# Side-chain changes at the interface of a nanobody and a Bacillales hydrolase

The starting design was a 113-residue nanobody (VHH), modelled against a helical surface of a hydrolase from Bacillales and the adjoining C-terminal tail.

Target sequence: MKEISAGGVVYRRNGDALELLMIEDRYSKWTLAKGKKEPGETDEETALREIEEETGVRGRIIAKLETVHYRYFHPKHGDVDKEVHYYLVEARSDDVTPQLSEITKAVWLPVNKAWQLQKEEGYDNNRSVIWKALNRLGVQPS

Starting design: DVQLVESGGGLVQPGGSLRLSCAASESNFSKLDMAWYRQGPGEQRELVAVIDDNGRTYYADSVKGRFTISRDNAKNMVYLLMSNLRPEDTAVYYCNRFFKGPWGQGTQVTVSS

Folding the sequences together gives this model.
Amino acid sequence: MKEISAGGVVYRRNGDALELLMIEDRYSKWTLAKGKKEPGETDEETALREIEEETGVRGRIIAKLETVHYRYFHPKHGDVDKEVHYYLVEARSDDVTPQLSEITKAVWLPVNKAWQLQKEEGYDNNRSVIWKALNRLGVQPS
Amino acid sequence: DVQLVESGGGLVQPGGSLRLSCAASESNFSKLDMAWYRQGPGEQRELVAVIDDNGRTYYADSVKGRFTISRDNAKNMVYLLMSNLRPEDTAVYYCNRFFKGPWGQGTQVTVSS
């Protein structure tokens, strides 16, 4: 079974601070907003829709960051080949309304805290995605 | 309060190699994520590579496969091995902590035919 999802690293500039939108899933892992593609959507449309559904944040696609591939076993569906298309997304709204049926928290974090949080409490396959976002955004010491 | 000293730059031909060094005076060096940055003529400073406290490495697409960042925690050193250098790699190279710190003087790398 093949499963296609899309999502992204959502950023905003809050004054001089660059912040990323991080979510905590139901397994207490910190991750990026993403979700399954619906029939008739592009990957970019999926990313923006799922970000808004899960977090309330509307966004604009800036760039493709990475496609992440992995396999898992589902009790009802068997072996699943998963791919996730991750984008860099500029926030077009600030307010966060987490979709509590799917995630427990959604928060804006300064980039240094998001980087550390992902290292300590995130999924390994998100590390390179966040790296590419920070590199694209030109992050450097102040 | 000088915390970072870059060295090892120079003039090289296209296709050549250089190894940059960064001496850090941080007492908690082994717990820091360290990075190399560069600034070309008339350009903004850009991130080149990161090495985290666990030794994991990350590279800008423009240098991936050609540059290697490494660290020696016993000596408080960070290195950047640059191979297959191109004219567009010409820049002043700086090391720093990934998110915070003052800038050192940098070390000039010039790739010229």
């Amino acid at each position: 079974m093949k499963e296609i999802s899309a999502g992204g690293v959502v950023y905003r500039r809050n004054g001089d601070a660059l912040e990323l939108l991080m979510i905590e899933d139901r397994y207490s892992k910190w991750t990026l907003a993403k979700g399954k593609k619906e029939p008739g959507e592009t990957d970019e449309e999926t990313a923006l829709r799922e970000i808004e559904e899960e977090t309330g944040v509307r966004g604009r696609i800036i760039a493709k960051l990475e496609t992440v591939h992995y396999r898992y076993f589902h009790p009802k569906h068997g072996d699943v080949d998963k791919e996730v298309h991750y984008y860099l997304v500029e926030a077009r709204s600030d307010d966060v309304t987490p979709q509590l049926s799917e995630i427990t928290k959604a928060v804006w974090l300064p980039v240094n805290k998001a980087w550390q949080l992902q290292k300590e409490e995130g999924y390994d396959n998100n590390r390179s995605v966040i790296w590419k976002a920070l590199n694209r955004l030109g992050v450097q010491p102040s | 309060d000088v915390q970072l000293v870059e060295s090892g730059g120079g003039l090289v031909q296209p296709g050549g190699s250089l190894r940059l060094s960064c001496a850090a005076s941080e007492s908690n060096f082994s717990k820091l994520d360290m990075a190399w940055y560069r600034q070309g003529p008339g350009e903004q400073r850009e991130l080149v590579a990161v090495i985290d406290d666990n030794g994991r490495t990350y590279y800008a697409d423009s240098v991936k496969g050609r540059f290697t960042i490494s660290r020696d925690n016993a000596k408080n050193m960070v290195y950047l091995l640059m191979s297959n250098l191109r004219p567009e790699d010409t820049a002043v190279y700086y090391c720093n902590r990934f998110f915070k710190g003052p800038w050192g003087q940098g070390t000039q790398v010039t790739v010229s035919s």

Numbering is sequential along each chain and follows no antibody scheme. Every residue cited from 111 upward belongs to the target, and all others to the binder.

The binder's L47, V50, Y58, F98 and F99 covered a hydrophobic patch around the target's W115 and W131. Beside it, D33 and D53 formed salt bridges with K119, and D52 with R127, while Y37, N96 and W103 surrounded P141 in the tail. All structures and binding outcomes described here came from computation rather than experiment. Each design was made from, and compared with, the best so far, called the template.

## D53W/F98L

Predicted affinity decreased sharply with D53W/F98L, and no reliable binding pose emerged. In the template, D53 had paired with K119, and F98 had rested against W115, W131 and L134. Losing either the charge or the aromatic ring could have been responsible.

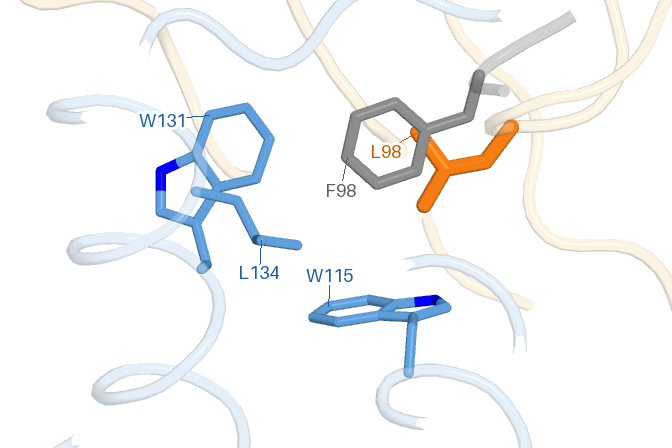
F98L beside target W115, W131 and L134, with the old side chain gray, the new one orange and target residues blue. Here and below, any dashes link polar atoms that lie close in one sampled model; the text goes by what most predictions agree on, which may be fewer bonds.

## Y58L/N96D

Y58L/N96D was far inferior by the score and could not be placed with confidence. Leucine lacked the hydroxyl and ring of Y58, which had hydrogen-bonded to R127 and touched both target tryptophans. Aspartate put a charge where N96 had met the nonpolar P141. Both changes were plausible liabilities.

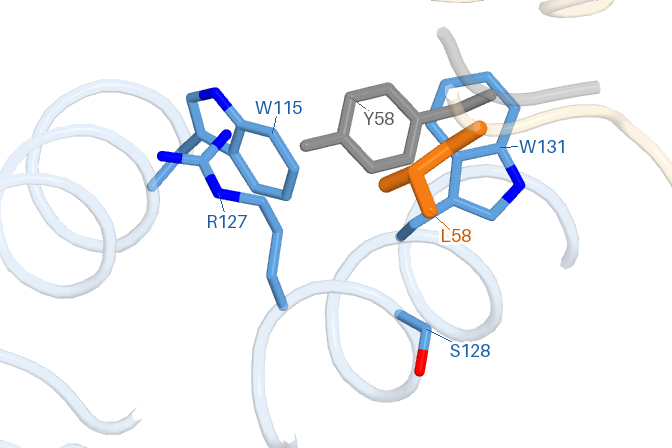
Y58L with target W115, R127, S128 and W131.

## F99L/G101A

With F99L/G101A, predicted affinity was about the same, and the template was retained. L99 kept contact with N112, W115 and V139 but not V111 or L134, while A101 formed a backbone hydrogen bond with S142. Elsewhere, D33 gained a salt bridge to R127 and N96 left P141. These gains and losses may have cancelled.

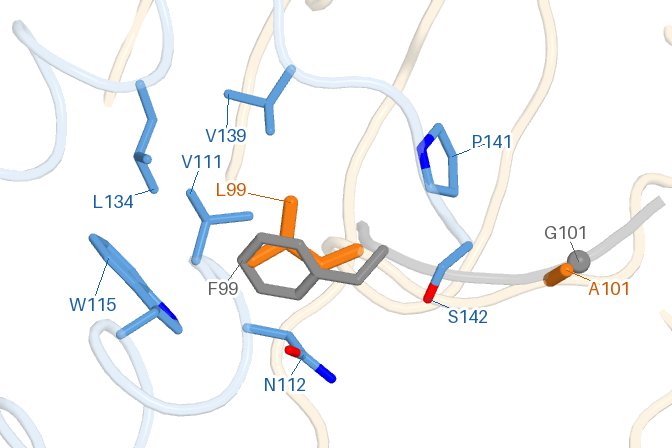
F99L/G101A with target V111, N112, W115, L134, V139, P141 and S142.

## L32I

L32I left predicted affinity essentially unchanged and was not adopted. Neither isomer made a steady target contact from this CDR1 position, consistent with the neutral result.

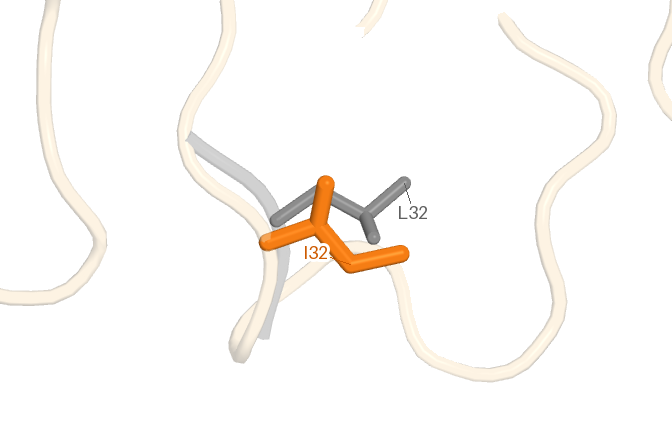
L32I, with no target residue near enough to draw.

## V50L/Y59F

Predicted affinity increased with V50L/Y59F, which became the template. V50 had touched only W131, whereas the longer leucine also reached W115. Position 59 bonded to W131 through its backbone, so the bond survived removal of the hydroxyl. L47 gained packing and a backbone hydrogen bond with N135, although K64 approached the like-charged K132. Fuller coverage of the tryptophans was a plausible cause, but neither change was tested alone.

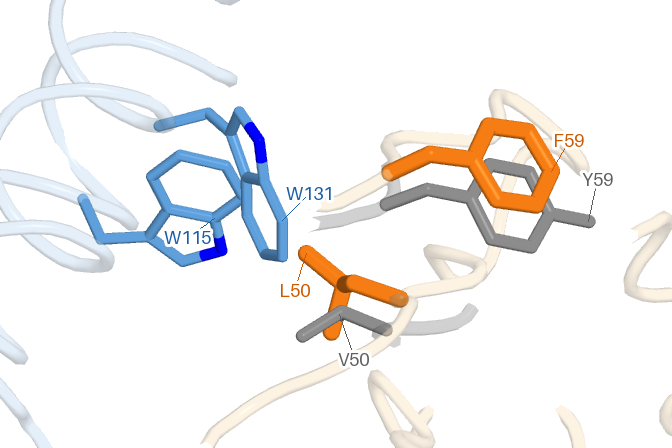
V50L/Y59F with target W115 and W131.

## Y58F/F59W

Y58F/F59W was comparable to the template by the score and was set aside. Y58 had lain against R127, S128 and W131, and phenylalanine lay against W115, R127 and W131. W59 preserved the backbone bond to W131, and K64 was no longer near K132. The hydroxyl at position 58 thus appeared dispensable when the ring remained.

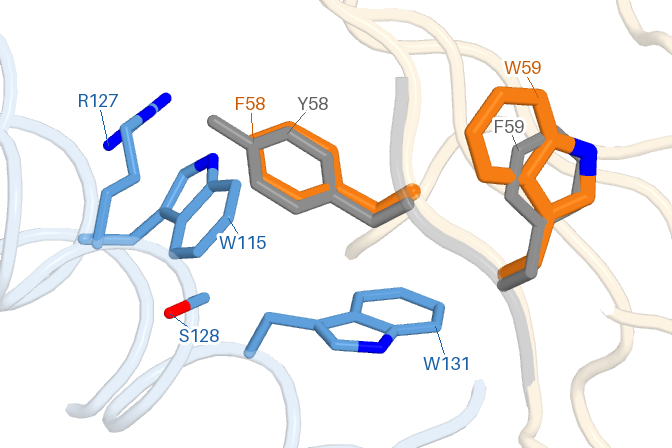
Y58F/F59W with target W115, R127, S128 and W131.

## Y58K/N96G

For Y58K/N96G, predicted affinity was much lower, with no dependable pose. Lysine replaced a ring that had covered R127, S128 and W131, and its charge may have repelled the arginine. Glycine also removed the side chain that had met P141, so the cause could not be assigned.

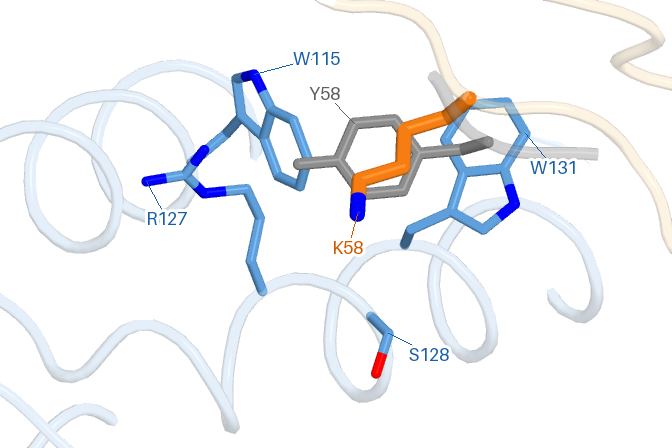
Y58K with target W115, R127, S128 and W131.

## L32I/N96I

L32I/N96I was superior by the score, and both changes were carried forward. I32 still had no steady target contact and had been neutral alone, which pointed to N96I. Like asparagine, isoleucine touched P141, but its hydrocarbon surface probably suited the proline ring better. Y37 gained a hydrogen bond to the V139 backbone. The gain came despite R56 nearing the like-charged R127, F98 leaving W131 and F99 leaving L134.

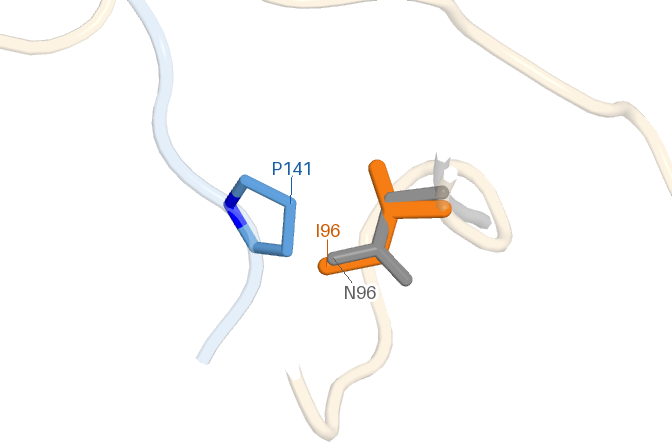
N96I with target P141.

## F99W/G101Y

F99W/G101Y brought a large decrease in predicted affinity. Tryptophan kept the contacts of F99 with V111 and N112 and reached L134 and V139, but lost W115, while F98 lost L134. Y101 leaned on S142 without the backbone hydrogen bond that glycine had made. Two enlarged side chains may have displaced CDR3, though their effects were not separated.

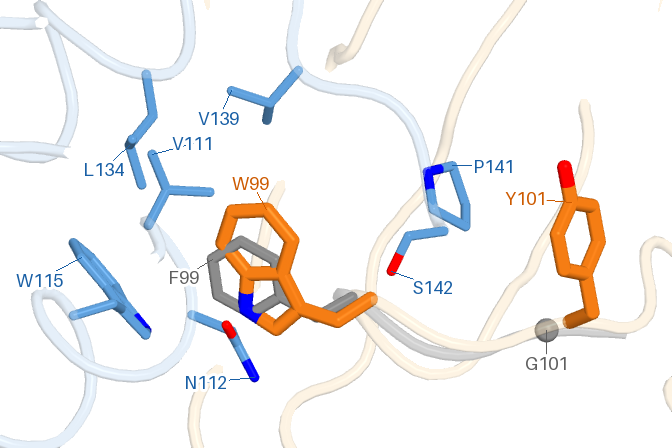
F99W/G101Y with target V111, N112, W115, L134, V139, P141 and S142.

## D53E

Predicted affinity held roughly steady with D53E, which was not kept. The aspartate had formed a salt bridge with K119, whereas the longer glutamate only grazed it. That bridge may have mattered little, perhaps because D33 engaged the same lysine.

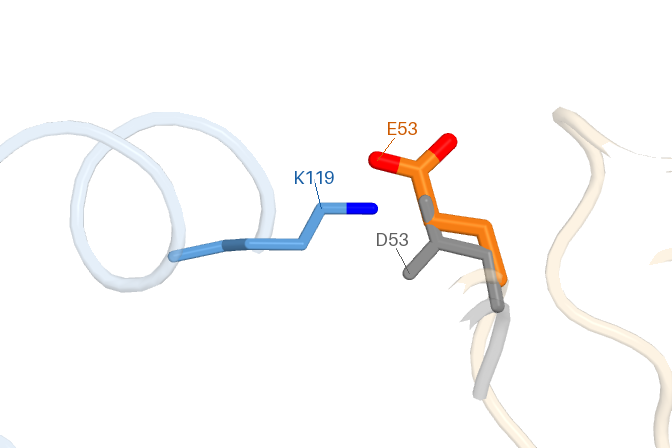
D53E with target K119.

## I96E/K100N

The I96E/K100N design had far lower predicted affinity. E96 still met P141, but Y37 lost its bond to the V139 backbone. K100 had only brushed P141 and S142, and asparagine brushed P141 alone. The likelier cost was therefore a carboxylate partly shielded from water against the proline, although it was not tested separately.

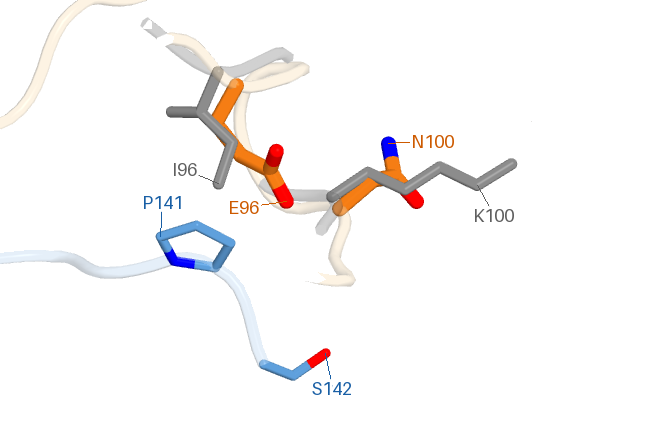
I96E/K100N with target P141 and S142.

## D33T

D33T alone made the design far inferior by the score and left its pose uncertain. The aspartate had both hydrogen-bonded to W115 and formed a salt bridge with K119. Neutral, branched threonine could not fill that double role, suggesting that this carboxylate anchored the interface.

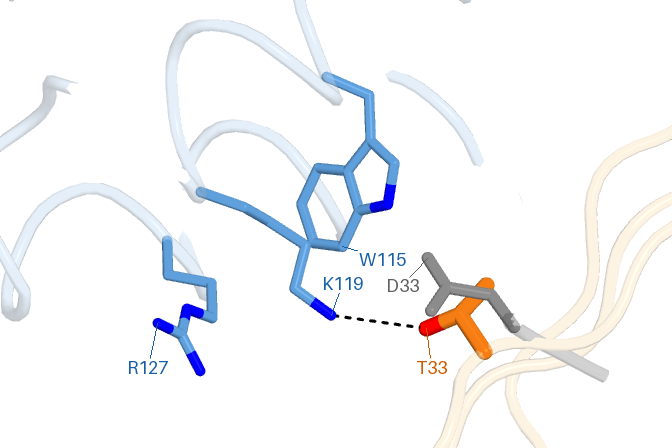
D33T with target W115, K119 and R127.

## F99V

Predicted affinity decreased greatly with F99V. Phenylalanine had spanned V111, N112 and W115, whereas valine reached only N112, and a salt bridge between D61 and K132 also disappeared. Given that leucine had been tolerated alongside G101A, valine was probably too short for this surface.

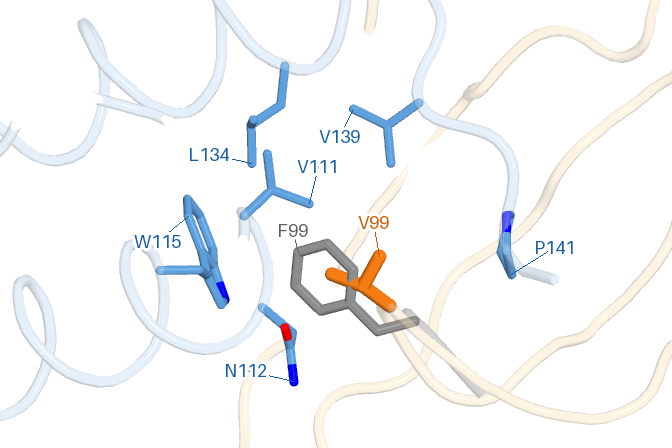
F99V with target V111, N112, W115, L134, V139 and P141.

## G101V

With G101V, predicted affinity was higher, and the design became the template. Valine retained glycine's backbone hydrogen bond with S142 and added packing against P141 and S142. A compact nonpolar side chain apparently filled space beside the tail without disturbing the backbone pairing.

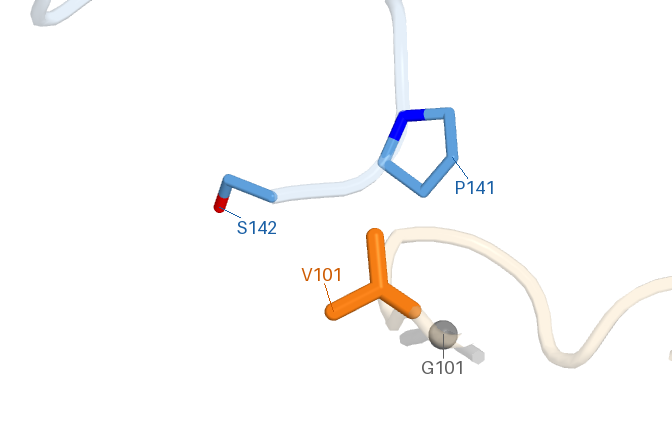
G101V with target P141 and S142.

## Y58L/F59Y

Y58L/F59Y proved far inferior by the score. Leucine kept contact with W115, R127 and W131 and added S128, but lost the hydrogen bond to R127. Y59, the starting residue, maintained its backbone bond to W131. In CDR3, F99 gained L134 and V139, but F98 lost V139, and both F99 and V101 lost backbone bonds with S142. Since F58 had been tolerated, the missing ring was a likelier explanation than the missing hydroxyl, although F59Y may have contributed.

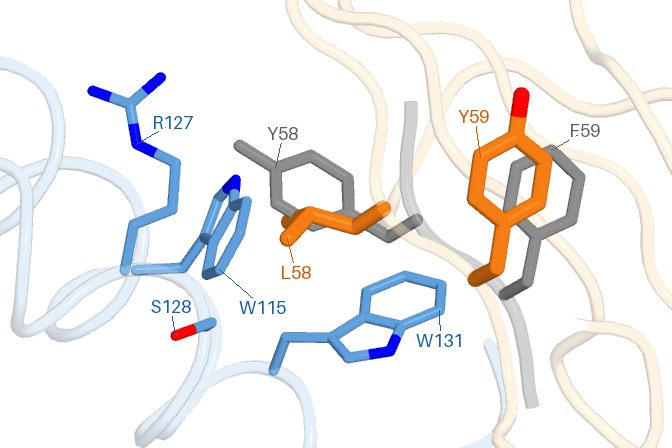
Y58L/F59Y with target W115, R127, S128 and W131.

## L50R/K100S

After L50R/K100S, predicted affinity was much lower, and no trustworthy pose was found. L50 had lain across W115 and W131, whereas K100 had scarcely reached the tail. Forcing a long, charged arginine into the hydrophobic patch was the more probable cause.

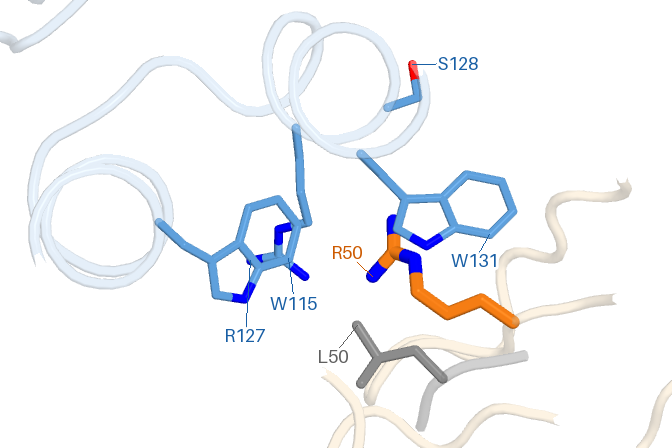
L50R with target W115, R127, S128 and W131.

## F99H

F99H decreased predicted affinity by a wide margin. Histidine kept the N112 contact and the S142 backbone bond, touched V139 and added a hydrogen bond to the Q140 backbone. However, it gave up V111 and W115, and F98 lost V139. The new polar bond seemingly could not replace hydrophobic contact with the helix.

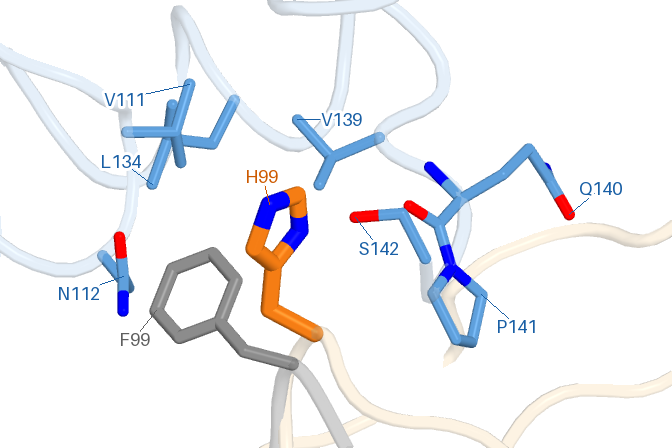
F99H with target V111, N112, L134, V139, Q140, P141 and S142.

## L32I/V50L/Y59F/N96I/G101V

The best design was the template established by G101V, carrying L32I/V50L/Y59F/N96I/G101V. Its predicted affinity was far higher than that of the starting design, and its interface was modelled with confidence.

Final design: DVQLVESGGGLVQPGGSLRLSCAASESNFSKIDMAWYRQGPGEQRELVALIDDNGRTYFADSVKGRFTISRDNAKNMVYLLMSNLRPEDTAVYYCIRFFKVPWGQGTQVTVSS

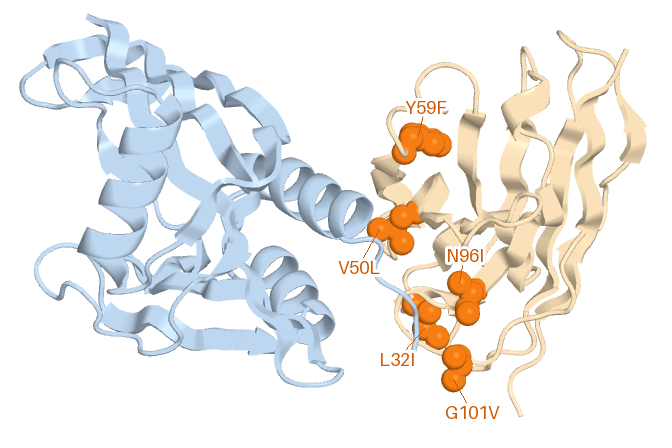
The final complex, with the target pale blue, the binder pale orange and side chains that differ from the start as orange spheres.

On the target's helices, the predictions favored hydrophobic cover for W115 and W131, with leucine at binder position 50, an aromatic ring at 58 and phenylalanines at 98 and 99. Leucine appeared tolerable at 99, but every replacement there that lost W115 fared much worse. Among the acidic residues, the evidence was clearest for keeping D33 against W115 and K119. Position 53 accepted glutamate, and D52, which paired with R127, was never varied.

At the tail, the predictions favored compact nonpolar side chains, I96 and V101, joining Y37 and W103 around P141 while backbone bonds held S142. They disfavored threonine at 33 and valine or histidine at 99. On the less direct evidence of paired changes, they also argued against charges at 50, 58 or 96, leucine at 58, D53W with F98L, and bulkier rings at 99 and 101 together.